Side-chain swaps in a nanobody against a Pseudomonadota peptidase

The target is a peptidase from Pseudomonadota, possibly a single domain of it: MSACAGSEPFALQVIGNSMMPEFPDGCIVIIEPDGVIKDGSYVVADTDEEVLLRRARTDGNKWWLEALEPGHPDIPSPGPTSMRGLVIQRAGRRRKDRKYYL

The starting binder is a nanobody, numbered sequentially along its chain: QVQLQESGGGLVQPGGSLRLSCAASGSITSGYLPGWYRQAPGKQREPVAISESEGRTYYAEPVKGRFTISRDNAQNKVYLQMNSLKPEDTAVYYCWLLNLETAKLSWGQGTQVTVSS

The two are predicted to dock like this:
């Protein structure tokens, strides 16, 4: 199959504080659509209402999406195939803004 | 929208060297983060080297000490010097440019590097 459709990593800018301190408002994340998602992976996922950056969690049977800031309810997830991809990089101007999740 | 074109790929024997070049259609200023990714057959595209601001550089562990990224802002070019090449470096290498102000990401079309005896 040709590799040009849907496989290319892309960037998103984070909005809001739900993933503080790891992903501050305004930071840029690079998403690998075909990344291997495990318990604790940071992911971009669709929900009924919006596209969110979250920590994917599993107990081996079920998946859910969790914010890092308190006060955000967990969101049930069908699992990795319903997620847009794995965060592999946080990008930014300063060294403290940059991190590689490989 | 900045357009990127890679060159310099080819076939090389193990232990050899190649220098990849990436020409950008517009100015590469401090607001851009240029780099190189690669994708081996059947694998995910992965970062190789990223020329970060403040003169710092990220290198993936398998290439540290062997690859060097550099840039020539006057000519709007980014380079990847690849030394001590190994068969596991065989991949399509993609130039990569992130606009830190807009979060827009640009990719080149890729250049094939094959390391084989």
């Amino acid at each position: 199959m040709s590799a040009c459709a849907g496989s290319e990593p892309f960037a998103l800018q984070v909005i809001g504080n739900s993933m503080m301190p790891e992903f501050p408002d305004g930071c840029i994340v690079i998403i690998e659509p075909d990344g291997v998602i495990k318990d604790g992976s940071y992911v971009v996922a669709d929900t009924d209402e919006e596209v969110l950056l979250r920590r994917a969690r599993t107990d081996g049977n079920k998946w859910w999406l969790e914010a890092l800031e308190p006060g955000h309810p967990d969101i049930p997830s069908p699992g990795p195939t319903s997620m847009r991809g794995l965060v592999i990089q946080r990008a930014g101007r300063r060294r403290k803004d940059r991190k590689y999740y490989l | 929208q900045v357009q990127l074109q890679e060159s310099g790929g080819g076939l090389v024997q193990p232990g050899g060297s190649l220098r990849l070049s990436c020409a950008a259609s517009g100015s590469i200023t401090s607001g851009y983060l240029p780099g190189w990714y690669r994708q081996a057959p059947g694998k995910q595209r992965e970062p190789v080297a990223i020329s970060e601001s403040e003169g710092r550089t990220y290198y993936a562990e398998p290439v540290k000490g062997r690859f060097t990224i550099s840039r020539d802002n006057a000519q709007n070019k980014v380079y990847l010097q690849m030394n001590s090449l190994k068969p596991e470096d065989t991949a399509v290498y993609y130039c990569w440019l992130l606009n830190l102000e807009t979060a827009k990401l640009s990719w080149g079309q890729g250049t094939q590097v094959t390391v084989s005896s």

All structures and effects on binding described here are computed predictions, not measurements.

The first design swaps tyrosine 58 to tryptophan in CDR2 and alanine 103 to valine in CDR3. The pair is predicted to be helpful and becomes the running best. Tyr58 lay against the target's Tyr100, and the larger indole also reaches Leu102. Ala103 met only the target's Ile28, whereas valine adds the strand residues Ala11, Leu12 and Gln13. Elsewhere, the binder's Gln44 gains a hydrogen bond to the backbone of target Val36, and its Leu98 eases off Ile28. Broader nonpolar packing probably explains the gain, though neither swap can be credited alone.

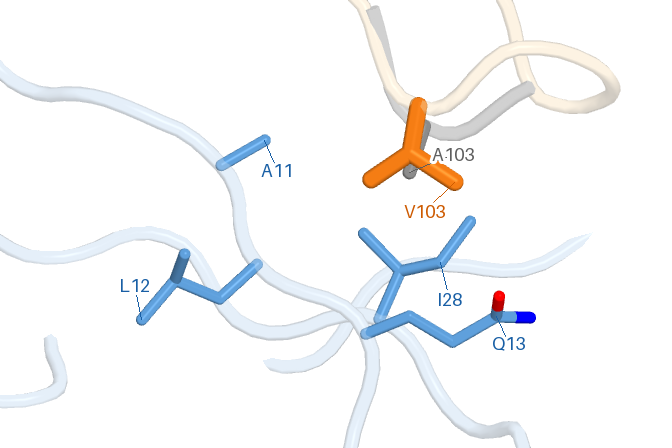
Alanine 103 to valine, with the old side chain gray, the new one orange and the target's Ala11, Leu12, Gln13 and Ile28 blue. Only one of the repeated predictions is pictured each time, with dashes for its possible hydrogen bonds; the text goes by what most predictions agree on, which may be fewer bonds.

Next, leucine 33 is swapped to methionine in CDR1, a change predicted to be helpful and carried forward. Leucine only brushed the target's Gly92, while the longer, more flexible methionine also grazes Gln89, Ala91 and Arg98. These contacts are all light, but they suggest that extra reach suits this spot.

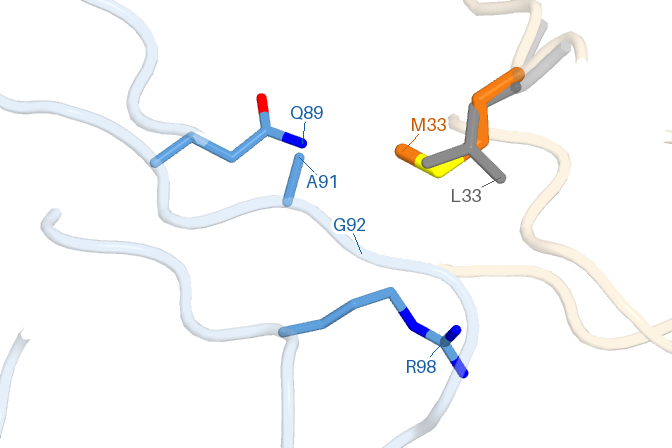
Leucine 33 to methionine, beside the target's Gln89, Ala91, Gly92 and Arg98.

Two CDR3 swaps follow, tryptophan 96 to tyrosine and leucine 100 to glutamine. Together they are predicted to be harmful, and the running best stands. Trp96 rested on the target's Gln89, which the smaller tyrosine hardly reaches. Leu100 sat against the target's Gly92 and Arg93, but polar glutamine only skims these, along with Ile28 and Ala91. Looser packing at either site could account for the loss.

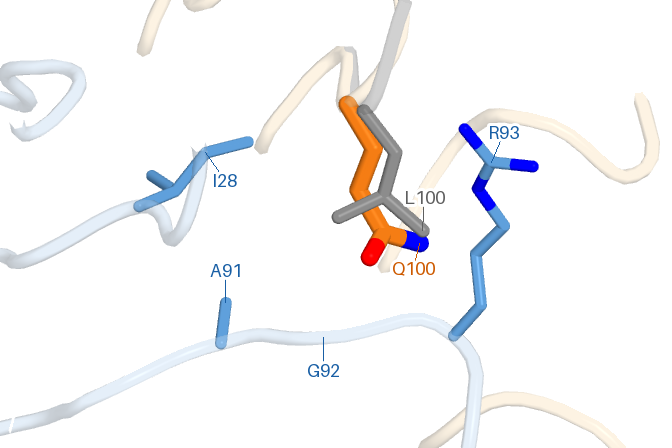
Leucine 100 to glutamine, near the target's Ile28, Ala91, Gly92 and Arg93.

Swapping serine 30 to isoleucine in CDR1 and leucine 98 to tyrosine in CDR3 is predicted to be very harmful, and both are dropped. The binder can no longer be placed reliably, so only the old contacts offer clues. Ser30 grazed the target's Arg93, and Leu98 lay loosely over its Ala11, Ile28, Ile30 and Ala91. A rigid ring with a hydroxyl may fit that nonpolar patch poorly.

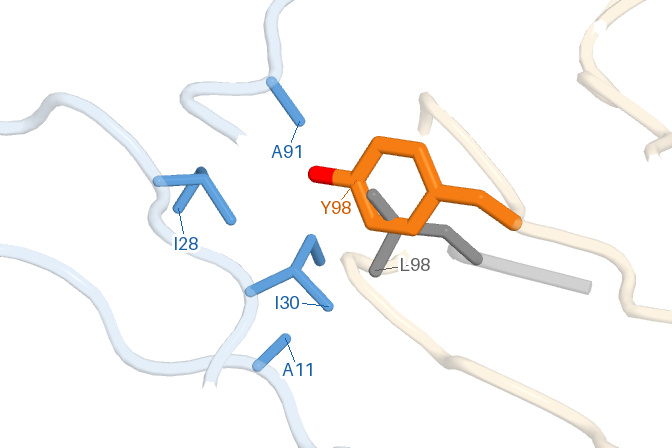
Leucine 98 to tyrosine, with the target's Ala11, Ile28, Ile30 and Ala91.

The fifth design combines isoleucine 50 to valine and glutamate 52 to glutamine in CDR2 with leucine 98 to threonine. It is predicted to be strongly harmful and is set aside, its position on the target uncertain. Ile50 packed against the target's Tyr100, while Glu52 hydrogen-bonded to that tyrosine and formed a salt bridge with the target's Arg98. Glutamine lacks the charge for that bridge, and valine and threonine each offer less nonpolar surface. Any of these losses might matter.

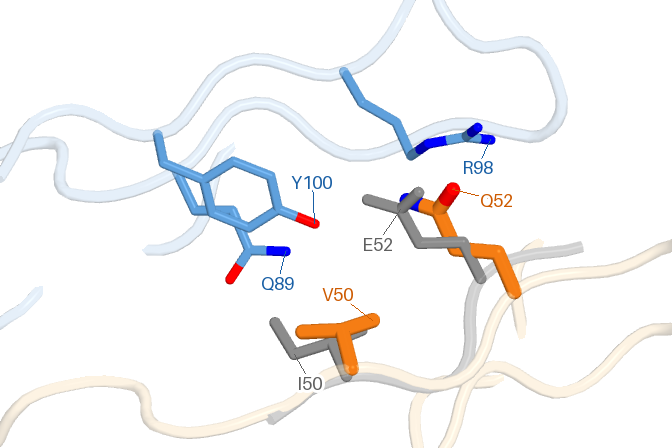
Glutamate 52 to glutamine and isoleucine 50 to valine, laid onto the earlier design's pose, with the target's Gln89, Arg98 and Tyr100.

Glutamate 52 is then swapped to isoleucine on its own. This is predicted to be very harmful and is not kept. No trustworthy complex emerges, and a hydrocarbon side chain can neither pair with the target's Arg98 nor accept a hydrogen bond from its Tyr100. Since glutamine also removes the charge, the carboxylate is the likeliest requirement here.

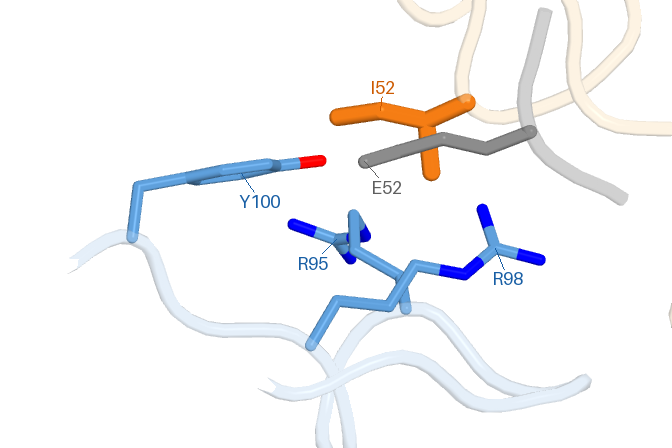
Glutamate 52 to isoleucine, near the target's Arg95, Arg98 and Tyr100.

In CDR1, glycine 31 to asparagine is predicted to be harmless but no improvement, so the running best is unchanged. Glycine made only glancing contact with the target's Arg93, and asparagine hydrogen-bonds to it. However, the binder's Glu101 loses its salt bridge to the same arginine, so one polar interaction seems simply to replace another.

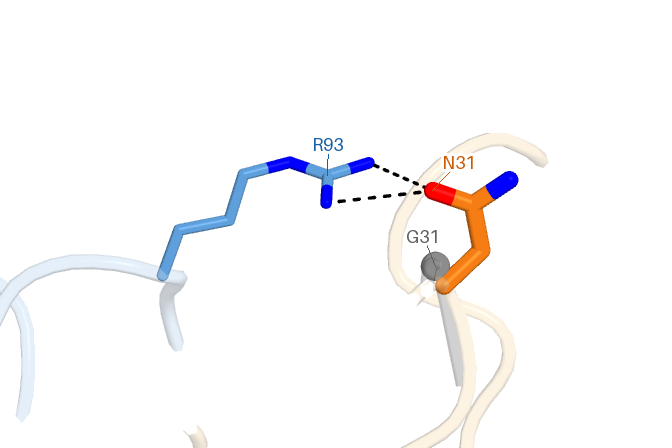
Glycine 31 to asparagine, beside the target's Arg93.

The eighth design swaps glycine 55 to threonine and tryptophan 58 to phenylalanine, both in CDR2. The pair is predicted to be neutral and is not adopted. Neither residue at position 55 makes lasting contact with the target. Phenylalanine covers the target's Tyr100 and Leu102 as tryptophan did, and the binder's Glu52 now also packs against Tyr100. The smaller ring thus appears to preserve the main contacts.

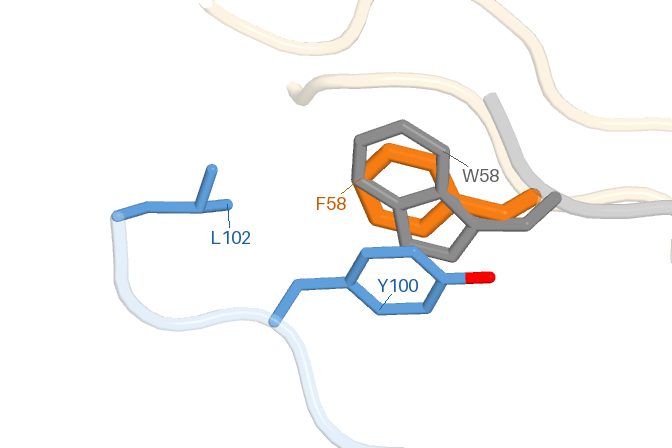
Tryptophan 58 to phenylalanine, with the target's Tyr100 and Leu102.

Arginine 56 to serine in CDR2, together with leucine 98 to phenylalanine, is predicted to be very harmful, and neither is retained. Locally, both look attractive. Serine removes a positive charge near the target's Arg95 and Arg98, and the binder's Glu54 gains a salt bridge to the latter. Phenylalanine presses on the target's Ala11, Ile28 and Ala91, which leucine only brushed. Yet the binder's Trp96 loses its packing on Gln89, and its Val103 on Gln13, so the ring may gain its contacts by displacing its neighbours.

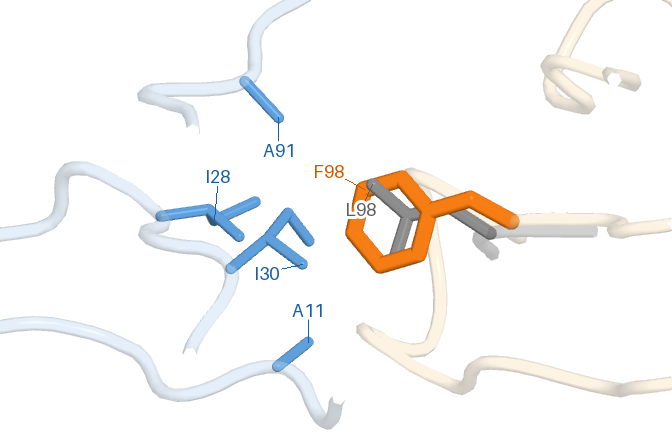
Leucine 98 to phenylalanine, among the target's Ala11, Ile28, Ile30 and Ala91.

The tenth design carries serine 53 to threonine and tryptophan 58 to tyrosine in CDR2, plus lysine 104 to glutamate in CDR3. The set is predicted to be harmless, without displacing the running best. Where serine skimmed the target's Arg93 and Arg98, threonine packs against Arg93 and hydrogen-bonds to its backbone and to Arg98. Tyrosine keeps the target's Tyr100 but gives up Leu102, and position 104 stays clear of the target with either charge. Gain and loss may cancel.

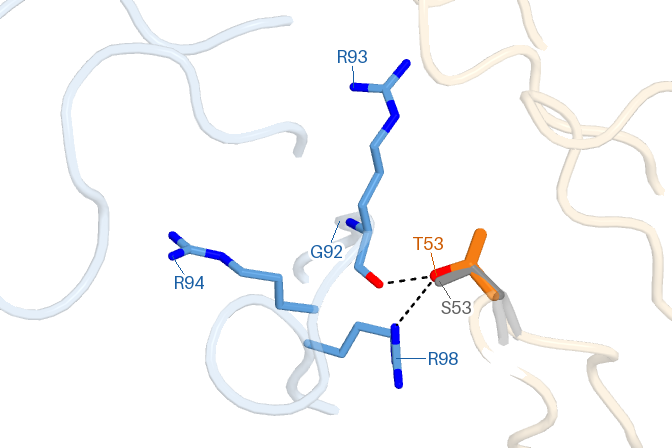
Serine 53 to threonine, near the target's Gly92, Arg93, Arg94 and Arg98.

In CDR3, leucine 100 to methionine and leucine 105 to asparagine are predicted to be severely harmful as a pair, and are discarded. The binder has no dependable placement. Leu100 had covered the target's Gly92 and Arg93, and Leu105 its Phe10 and Ile30. Putting a small polar amide on that second, hydrophobic surface is the more drastic change, although its effect is not isolated.

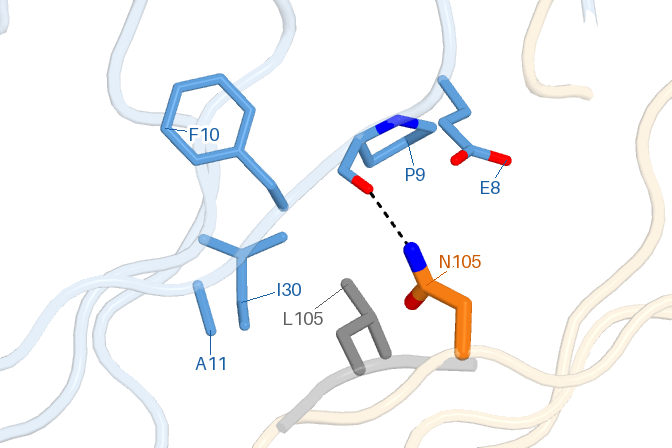
Leucine 105 to asparagine, with the target's Glu8, Pro9, Phe10, Ala11 and Ile30.

The next design swaps serine 53 to tryptophan, leucine 98 to isoleucine and leucine 105 to phenylalanine. The combination is predicted to be very harmful and goes no further. Trp53 and Ile98 pack against the target's Arg93 and Ile30 respectively, firming up light contacts. Phe105 retains Ile30 but trades the target's Phe10 for Pro9. The binder's Arg45 also gains a salt bridge to target Glu32 and a hydrogen bond to the backbone of Ser7. These contacts do not explain so large a loss.

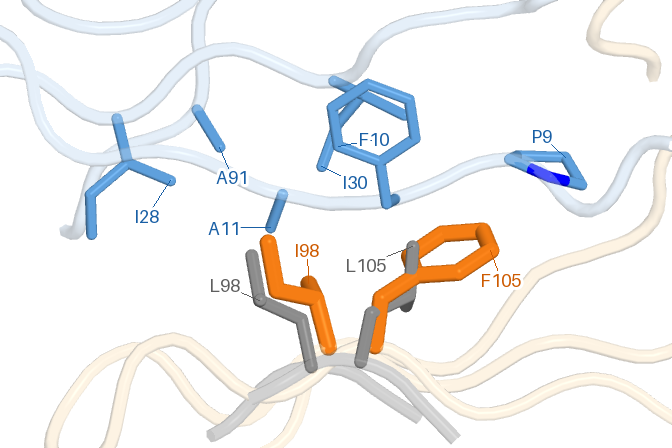
Leucine 105 to phenylalanine and leucine 98 to isoleucine, with the target's Pro9, Phe10, Ala11, Ile28, Ile30 and Ala91.

Serine 30 to proline, serine 53 to methionine and leucine 98 to tryptophan are then made together. They are predicted to be strongly harmful, and the running best remains. Both serines had lightly touched the target's Arg93, and Leu98 the patch around its Ile28 and Ile30. With no reliable new complex the cause is open: proline may constrain CDR1, or tryptophan may crowd the patch.

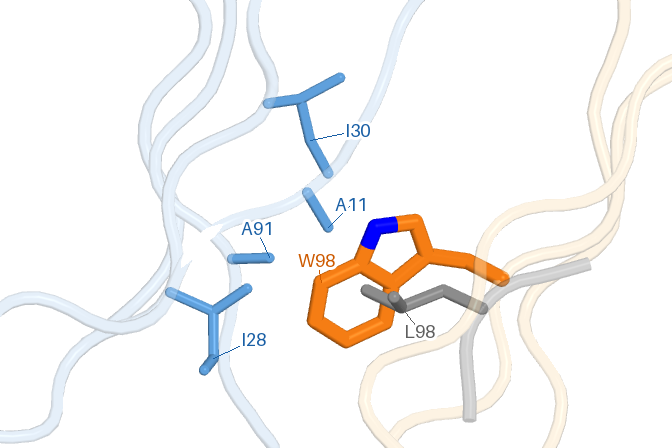
Leucine 98 to tryptophan, near the target's Ala11, Ile28, Ile30 and Ala91.

Glycine 55 to threonine now returns alone. It is predicted to be helpful and joins the running best. Neither residue holds a contact with the target, so the interface offers no direct explanation, though threonine may restrict the flexibility of CDR2. The earlier neutral pairing with Phe58 hints that the smaller ring carried an offsetting cost.

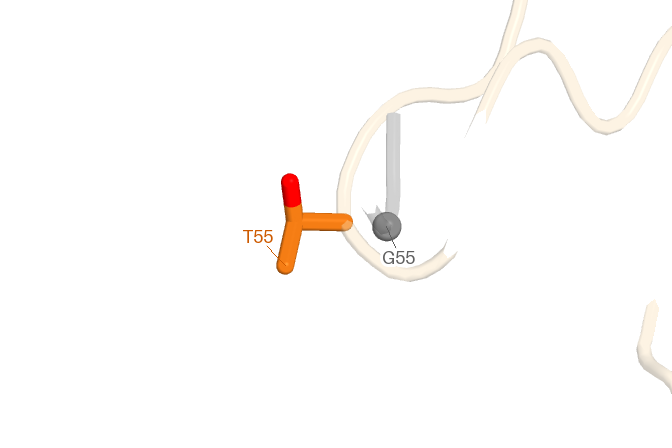
Glycine 55 to threonine, with no target residue close enough to be drawn.

The fifteenth design swaps serine 30 to glutamine, leucine 100 to valine and leucine 105 to phenylalanine. It is predicted to be very harmful and is left behind. Gln30 loses serine's faint contact with the target's Arg93, Val100 keeps Gly92 and Arg93, and Phe105 adds Pro9 to leucine's Phe10, Ala11 and Ile30. The binder's Arg45 again pairs with target Glu32, and its Leu98 settles onto Ile30. However, its Trp107 loses a hydrogen bond to the Pro9 backbone, Gln44 leaves Glu32, and Val103 leaves Leu12. The bulkier ring may unsettle this edge of the interface.

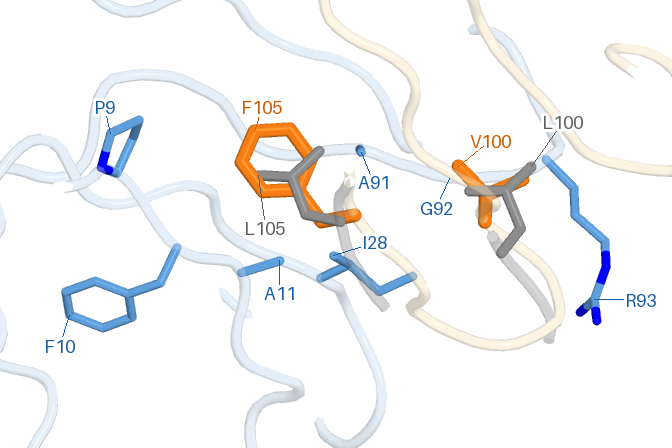
Leucine 105 to phenylalanine and leucine 100 to valine, with the target's Pro9, Phe10, Ala11, Ile28, Ala91, Gly92 and Arg93.

Three CDR1 swaps come next: glycine 31 to asparagine, tyrosine 32 to asparagine and proline 34 to valine. They are predicted to be helpful, and all enter the running best. As before, Asn31 hydrogen-bonds to the target's Arg93 while the binder's Glu101 loses its salt bridge. Positions 32 and 34 make no steady target contact before or after, but the binder's Met33 now packs against the target's Ala91 and Arg98, and its Leu100 against Ala91. Because Asn31 alone was neutral earlier, the other swaps may help by reshaping the loop.

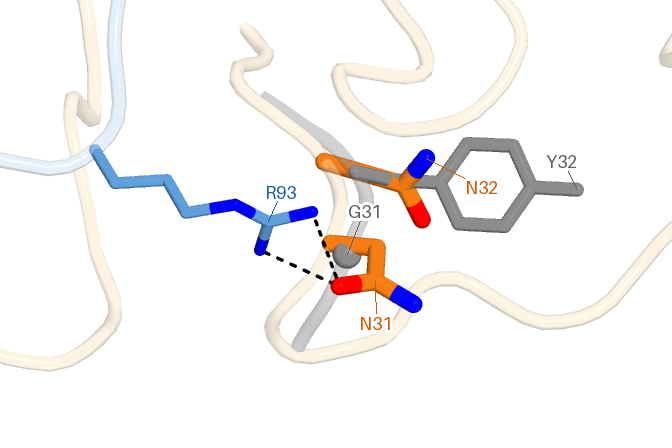
Glycine 31 to asparagine and tyrosine 32 to asparagine, with the target's Arg93.

Swapping isoleucine 50 to lysine and leucine 100 to phenylalanine is predicted to be very harmful, and neither is carried forward. The binding arrangement becomes uncertain. Lysine replaces a nonpolar contact on the target's Tyr100 with a positive charge near an arginine-rich region, and phenylalanine may be too bulky for leucine's seat on Ala91, Gly92 and Arg93.

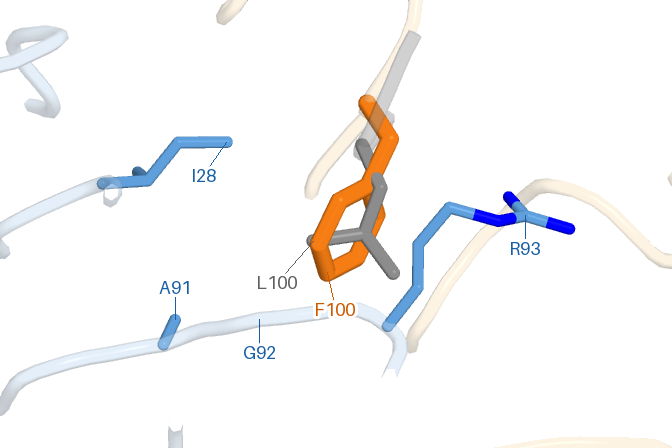
Leucine 100 to phenylalanine, near the target's Ile28, Ala91, Gly92 and Arg93.

The best design overall is the sixteenth, predicted to bind far better than the start and with a confidently modelled interface. It carries the new residues Asn31, Asn32, Met33, Val34, Thr55, Trp58 and Val103.

Its sequence is: QVQLQESGGGLVQPGGSLRLSCAASGSITSNNMVGWYRQAPGKQREPVAISESETRTWYAEPVKGRFTISRDNAQNKVYLQMNSLKPEDTAVYYCWLLNLETVKLSWGQGTQVTVSS

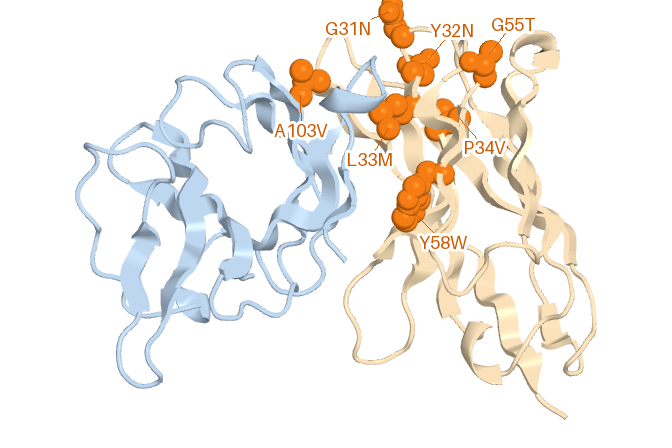
The whole final complex, with the target pale blue, the binder pale orange and side chains that differ from the start as orange spheres.

For this target, the predictions favor nonpolar cover of its strands. The binder's Val103 and Leu105 span the target's Phe10 to Gln13, Ile28 and Ile30, with Trp96 on Ile30 and Gln89, and Met33 and Leu100 around Ala91. The binder's Ile50 and an aromatic residue at 58, preferably tryptophan, cover the target's Tyr100. The clearest polar preference is for the binder's Glu52, which engages the target's Arg98 and Tyr100. Framework residues Tyr37, Gln44, Arg45, Pro47 and Trp107 complete the interface, though none was varied.

The predictions argue against removing the charge at binder position 52 and, less directly, against replacing Ser30, Ile50 or the leucines at 98, 100 and 105. Every design that altered one of these five fared worse, but always with other swaps present. They favor modest gains in reach and adjustments within CDR1 and CDR2 over large rings added to CDR3, whose new contacts can come at the expense of existing ones.